A helical minibinder against an HxlR family transcriptional regulator

A lone phenylalanine stands out on the surface of this target, an HxlR family transcriptional regulator from Bacteroidota. The site around it combines alanines, valines, an isoleucine and a tyrosine with charged residues, most of them lysines and arginines.

Target sequence: MHIKRPEKTSPECIPNLLALRDSLELLGGKWKLLIVLHISCRPKELQHFKKLEKEITGISAKMLAKELKTLEENKIVTRTIQNTRPVTVTYALTAYGESLIPIARDLQQWGLNHRKIIKEK

Starting binder sequence: GFSAMELVLTGDQIDDKVRNTPPGEASREEREGKRAWDAYLDDDDDPAVERELRRRVREWLASQ

In silico complex, binder last:
């Protein structure tokens, strides 16, 4: 009698959990994907620091600076110093950073759906 | 004193200046400001860390 071996687990399910953990370690918290999506919604506007702080409800200037530094270090945004007085800094998505847009939109959609499920009805 | 926004924008300017300065050529004000800035961003809102950044920002501005 043959001992029946199970098929391999679902395609790369367990190894891919480590990749998901890497994603969550970088993108975790409530601000990084919000920042990415916000910049993506306004592709023709200069995204200077004060504008982002004003428009992303609830973020502090300190938290915004911290998150933008992390996004820049991970090559998701580029930072450009503008020749203004006073000097201003603007942010744009890199091509790599644009890959996060569908991810952020899917999370947004999931959240809208979750809100309906929890609220009532 | 500086507003929170002015503090952050100035700290970011110091950080940018140091990142664009050849190794070993940053002034004392730039090095100390950068160190205070990095501590400020990594901290859990310790008032002493913020006070230190405010002091270093004022020193750096005076050196400009």

All structures and binding outcomes described here were computed rather than measured. In the 64-residue starting binder, the first helix ran from the target's phenylalanine, F49, toward its R79, while the second helix and the following loop met target K62, A65, K66 and K69. Each round applied a pair of binder edits to the best design so far and was judged against it.

Round 1 was L41V/D45L. Binder L41, in the second helix, had rested against target K66 and shared a backbone hydrogen bond with it, while D45 in the loop had a salt bridge to target K62. The variant was predicted to bind far worse and had no reliable pose. Losing the charge pair may have mattered, as may valine's poorer fit to a helix.

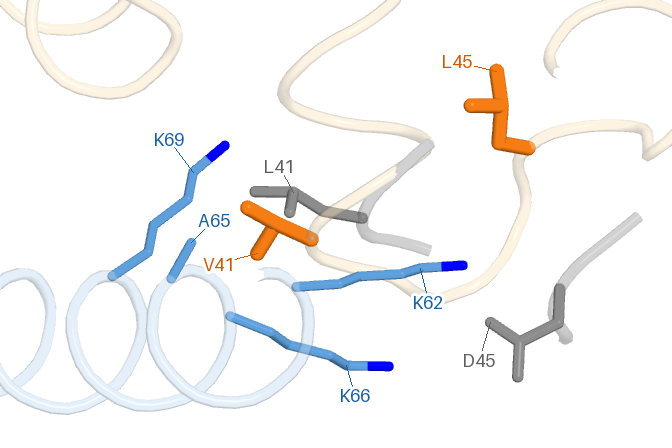
L41V/D45L laid onto the earlier pose, with old side chains in gray, new ones in orange, and target K62, A65, K66 and K69 in blue. Only one of the repeated predictions is pictured each time, with dashes for its possible hydrogen bonds; the discussion ignores those that don't recur across predictions.

Round 2, V8E/D38N, changed a first-helix valine that touched target F49 and A61 and a second-helix aspartate paired with target K69. The calculation strongly disfavored it and left its placement uncertain. A carboxylate is costly to bury against nonpolar groups, and asparagine cannot keep a salt bridge, so either edit could have contributed.

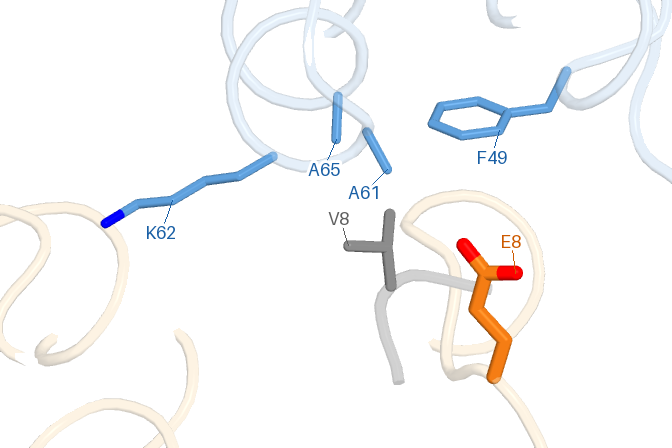
V8E laid onto the earlier pose, beside target F49, A61, K62 and A65.

Round 3 tried V8M/L41F, at the binder's contacts with target F49 and A61 and with target K66. The modelled interaction became much weaker, with no dependable arrangement of the chains. Both replacements were still hydrophobic, which suggests a problem of size or shape.

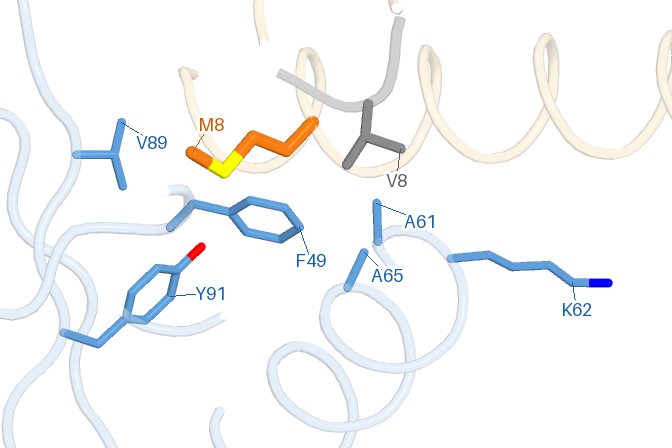
V8M with target F49, A61, A65, V89 and Y91.

In round 4, D16F/R19N altered the far end of the first helix. Binder D16 had lain against target I81 and formed a salt bridge with R79, while binder R19 had paired with target E72, close to the like charge of R79. The edits were predicted to destabilize the complex greatly. No clear pose emerged, plausibly because both salt bridges were removed.

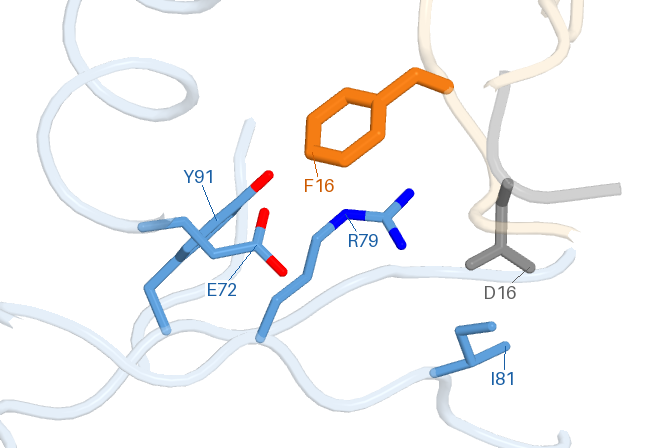
D16F laid onto the earlier pose, among target E72, R79, I81 and Y91.

Round 5 brought M5R/L9E to the start of that helix. Both old residues had touched target F49 and K50, and the methionine also reached target E53 and A61. This design was predicted to bind worse and could not be placed with confidence. Charged side chains probably made a poor cover for the aromatic ring.

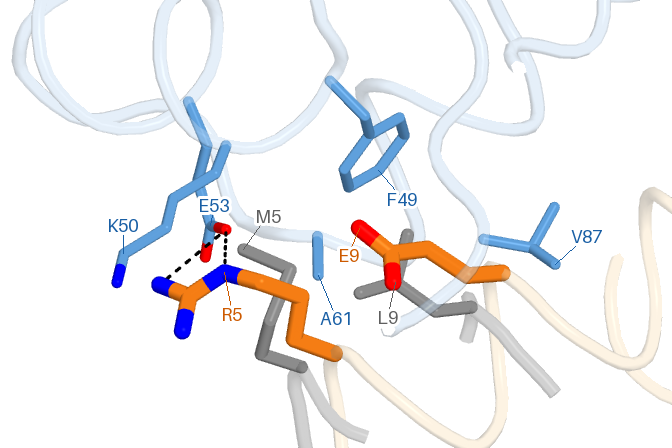
M5R/L9E near target F49, K50, E53, A61 and V87.

Round 6, R19D/K34A, replaced positive binder residues that sat near target R79 and K69, respectively, the arginine also pairing with target E72. The combination was predicted to be harmful, and its geometry was unresolved. Any relief of repulsion may have been outweighed by setting an aspartate opposite E72.

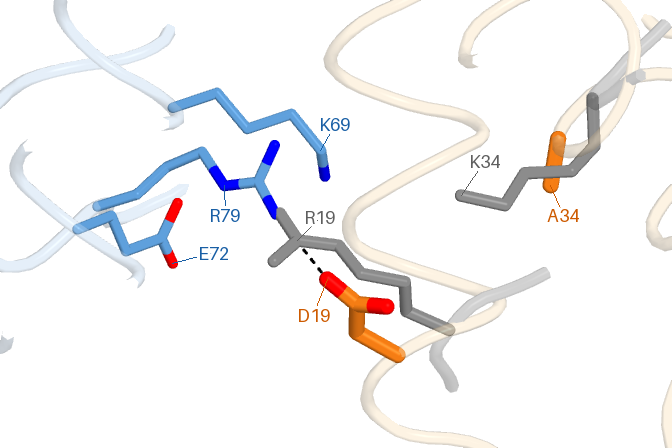
R19D/K34A with target K69, E72 and R79.

Round 7 made L9S/D42N. Binder L9 had leaned on target F49 and K50, whereas D42, in the second helix, only grazed target K66. The modelled interaction weakened, leaving no trustworthy pose. Loss of the leucine's nonpolar surface seems the likelier cause, though the edits were not separated.

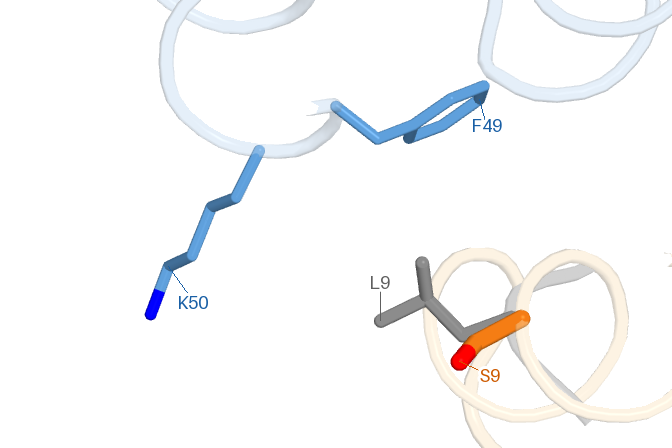
L9S beside target F49 and K50.

Round 8 was M5V/T10V. Binder M5 had spanned target F49, K50, E53 and A61, and T10 on the same helix had no lasting contact. The variant was predicted to bind far better, and both edits were carried forward. V5 kept the methionine's partners except A61, while V10 still made no steady contact. Elsewhere, binder V8 gained target A65, binder L9 and D12 gained target V89, and binder D43 lost a backbone hydrogen bond to target K62. A shorter residue at position 5 may have let the helix settle closer, but an indirect effect of V10 is also possible.

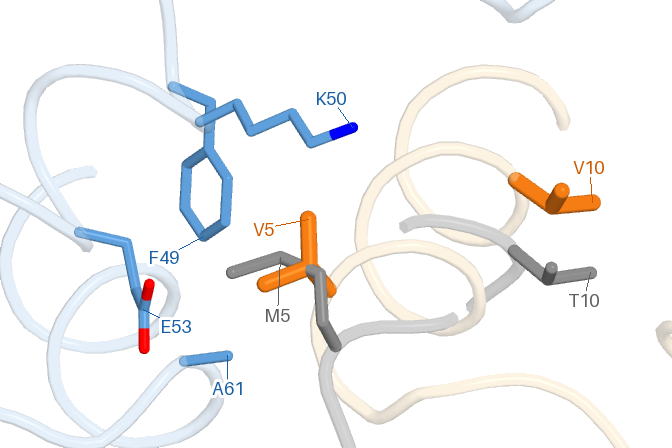
M5V/T10V with target F49, K50, E53 and A61.

Round 9 added A4M/D43K to this new background. Binder A4 had only brushed target A61, and loop residue D43 now had a salt bridge to target K62. The pair was heavily disfavored by the calculation, which found no convincing pose. Placing one lysine opposite another probably turned attraction into repulsion.

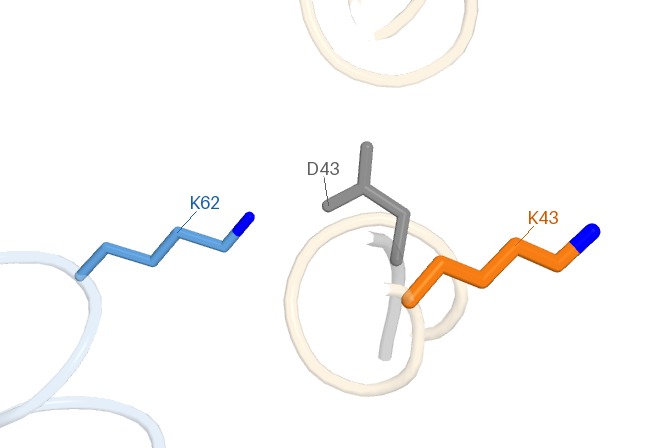
D43K beside target K62.

In round 10, Q13V/L41M replaced a first-helix glutamine that hydrogen-bonded to target N83 and touched V87, and a leucine now resting on target A65 and K69. Predicted binding was much worse. Binder V13 met target I81 instead, M41 added target K66, and binder D43 gained backbone hydrogen bonds. These gains apparently did not repay the loss of the N83 bond and of the salt bridge from binder D38 to target K69.

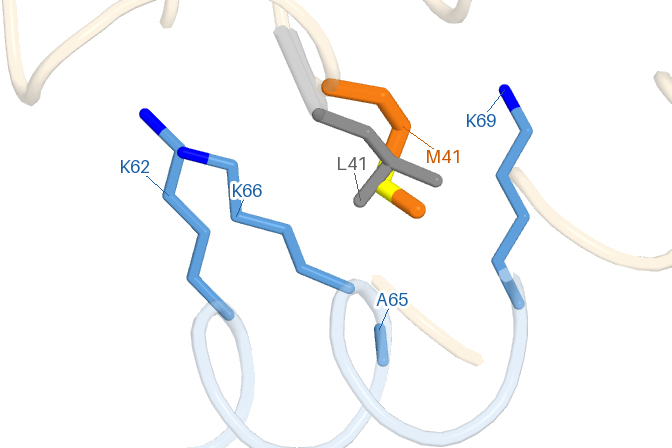
L41M among target K62, A65, K66 and K69.

Round 11 tested L9R/D12Q. Binder L9 had covered target F49 and V89, while D12 touched V89 and paired with target R79. The edits were predicted to be very harmful. Binder Q12 reached F49 and hydrogen-bonded to target Y91, but R9 found no steady partner and V5 slipped off target F49 and K50. The first helix seems to have lost much of its nonpolar footing.

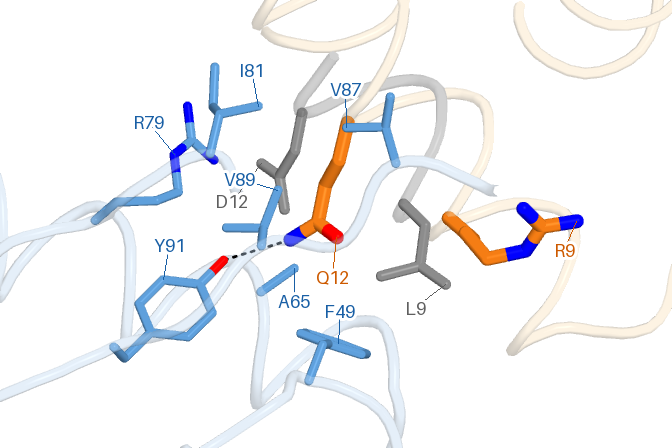
L9R/D12Q with target F49, R79, V87, V89 and Y91.

Round 12, V5R/Q13A, changed the valine lying on target F49, K50 and E53 and the glutamine bonded to target N83. The modelled interaction grew far weaker. Binder R5 formed a salt bridge with E53 but sat near the positive K50, A13 had no stable contact, and binder L9 and D12 lost target V89. The new charge pair apparently could not offset these losses.

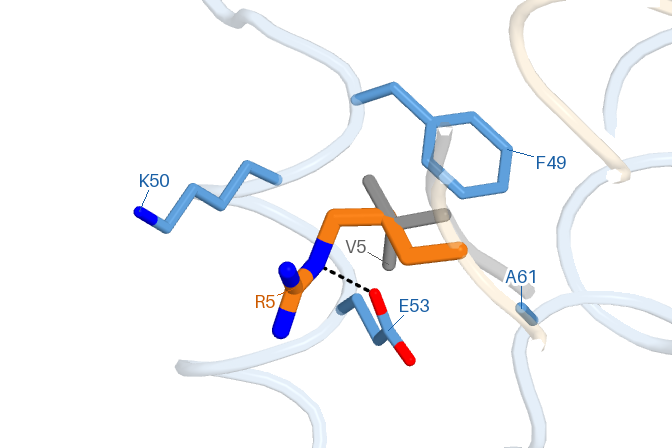
V5R near target F49, K50, E53 and A61.

Round 13 combined L7F/L9E. Binder L7 had no regular partner, while L9 lay against target F49 and V89. A large destabilization of the complex was predicted. F7 stayed out of the interface, E9 retained F49 but not V89, and binder Q13 lost its bond to target N83. As with the other polar replacements at position 9, poorer nonpolar packing is a reasonable explanation.

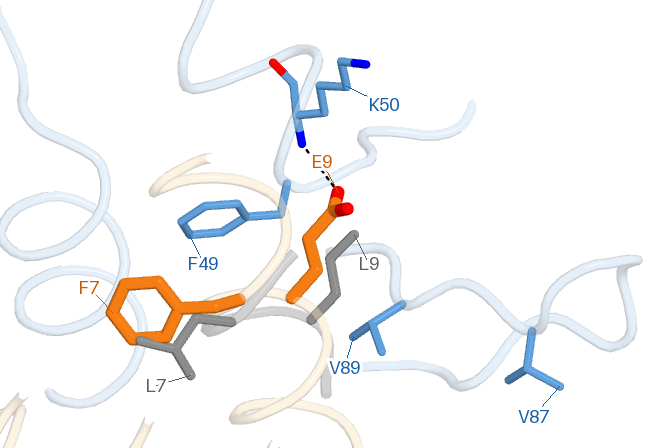
L7F/L9E with target F49, K50, V87 and V89.

Round 14 was V8F/L9V. Binder V8 had nestled among target F49, A61 and A65, with L9 against target F49 and V89. The design was predicted to bind much worse, and its position was uncertain. The ring may have been too large for position 8, or valine too short for position 9.

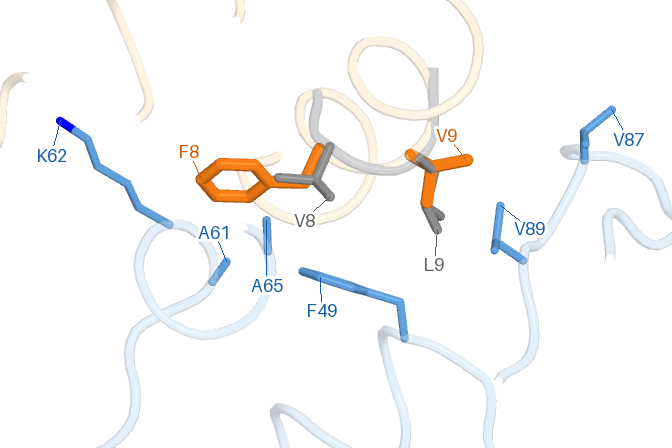
V8F/L9V among target F49, A61, A65, V87 and V89.

In round 15, V8S/Q13S replaced that same valine and the glutamine that reached target N83 and V87. The calculation disfavored the pair by a wide margin and gave no firm pose. Serine probably offered too little nonpolar surface at one position or too little reach at the other.

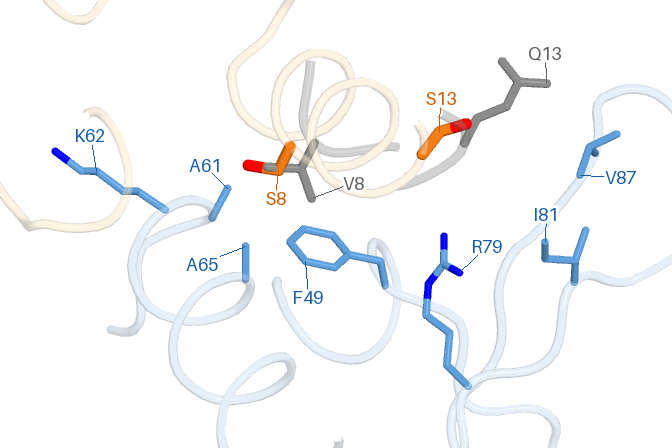
V8S/Q13S with target F49, A61, A65, I81 and V87.

Round 16 made V5R/D43S, at the binder's contact with target F49, K50 and E53 and its salt bridge to target K62. The result was a much weaker modelled interaction. Binder S43 hydrogen-bonded to K62, and R5 touched F49 and K50, again bringing like charges together. As in round 12, binder V8 lost target A65 and binder L9 and D12 lost target V89, suggesting that the arginine unseated the helix.

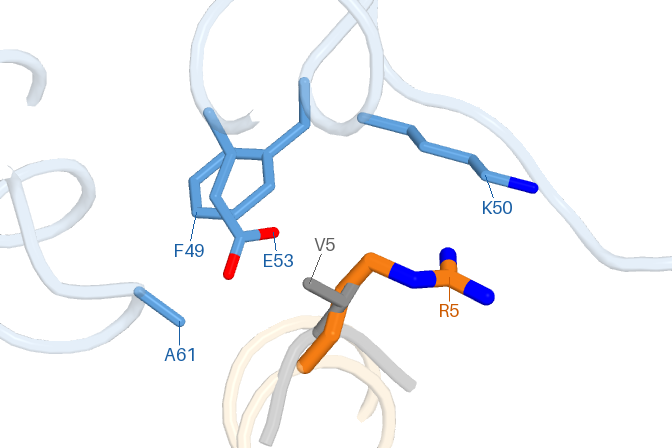
V5R beside target F49, K50, E53 and A61.

Round 17, V5S/R19W, changed the same valine along with the arginine paired with target E72. It was predicted to be strongly harmful, and no reliable contacts could be assigned. Giving up nonpolar packing at one end of the helix and a salt bridge at the other may explain this.

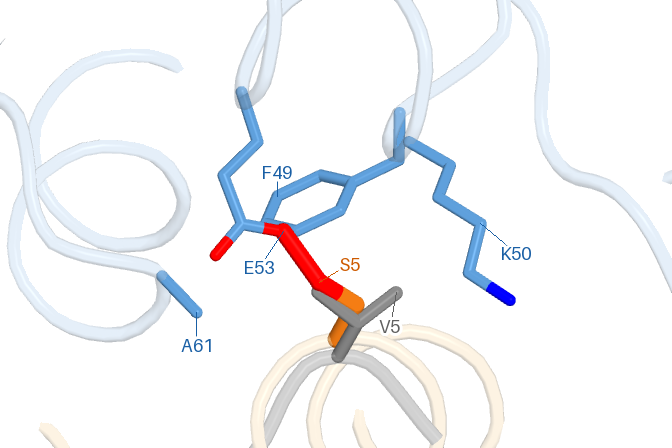
V5S with target F49, K50, E53 and A61.

Round 18 tried D12L/R51E. Binder D12 had paired with target R79 and touched V89, while R51, in the third helix, had no steady contact. The variant was predicted to bind better, and both edits were kept. Binder L12 lay against target F49 and V89, and binder L9, W37 and L41 gained target V87, A65 and K66, respectively. In exchange, binder V5, V8 and D38 lost target F49, A65 and K69. Leucine plausibly extended the nonpolar face while binder D15 and D16 paired with R79. E51 may also have suited the positive site from a distance, so neither edit can take sole credit.

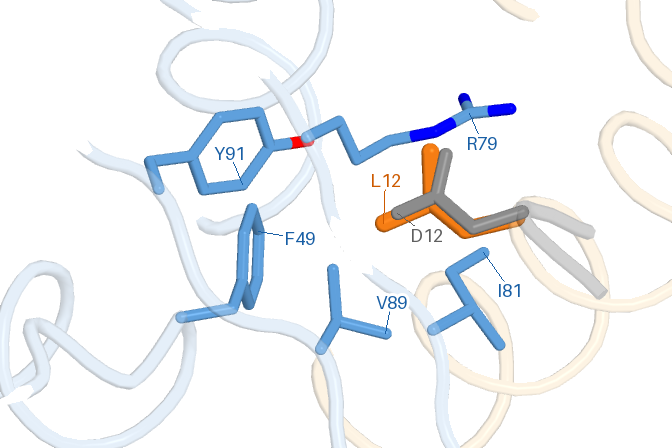
D12L among target F49, R79, I81, V89 and Y91.

The best design overall carried M5V/T10V/D12L/R51E. It was predicted to bind far better than the start, with a confidently modelled interface.

Final binder sequence: GFSAVELVLVGLQIDDKVRNTPPGEASREEREGKRAWDAYLDDDDDPAVEEELRRRVREWLASQ

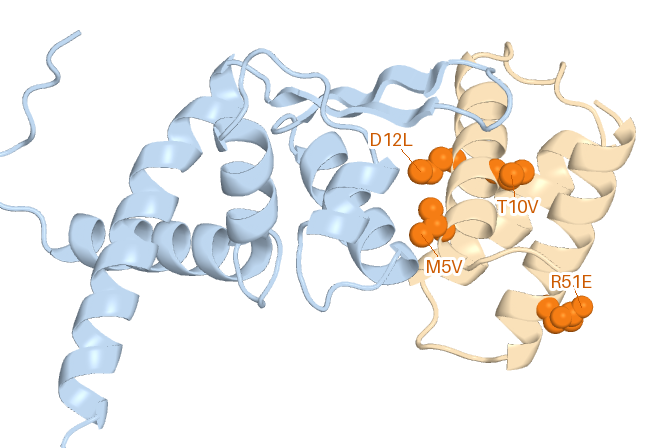
The whole final complex, with the target in pale blue, the binder in pale orange and the side chains that differ from the start as orange spheres.

For this target, the predictions favor an aliphatic stripe along the binder's first helix: compact valines at positions 5 and 8 and leucines at 9 and 12, together covering target F49, K50, A61, V87 and V89. Around it they favor matched polar partners, with binder Q13 reaching target N83, aspartates at 15 and 16 facing target R79, and arginine at 19 facing target E72. Binder W37, Y40 and L41 complete the interface against target A65, K62 and K66, supported by an acidic loop near K62.

Because edits came in pairs, the lessons for single positions remain inferences. The calculation disfavored designs with charged residues or serine at positions 5, 8 or 9, more bulk at 8, shorter side chains at 13, or replacements for binder R19, L41 or the loop aspartates. It favored close nonpolar packing around the target's phenylalanine, with complementary charges kept at the rim.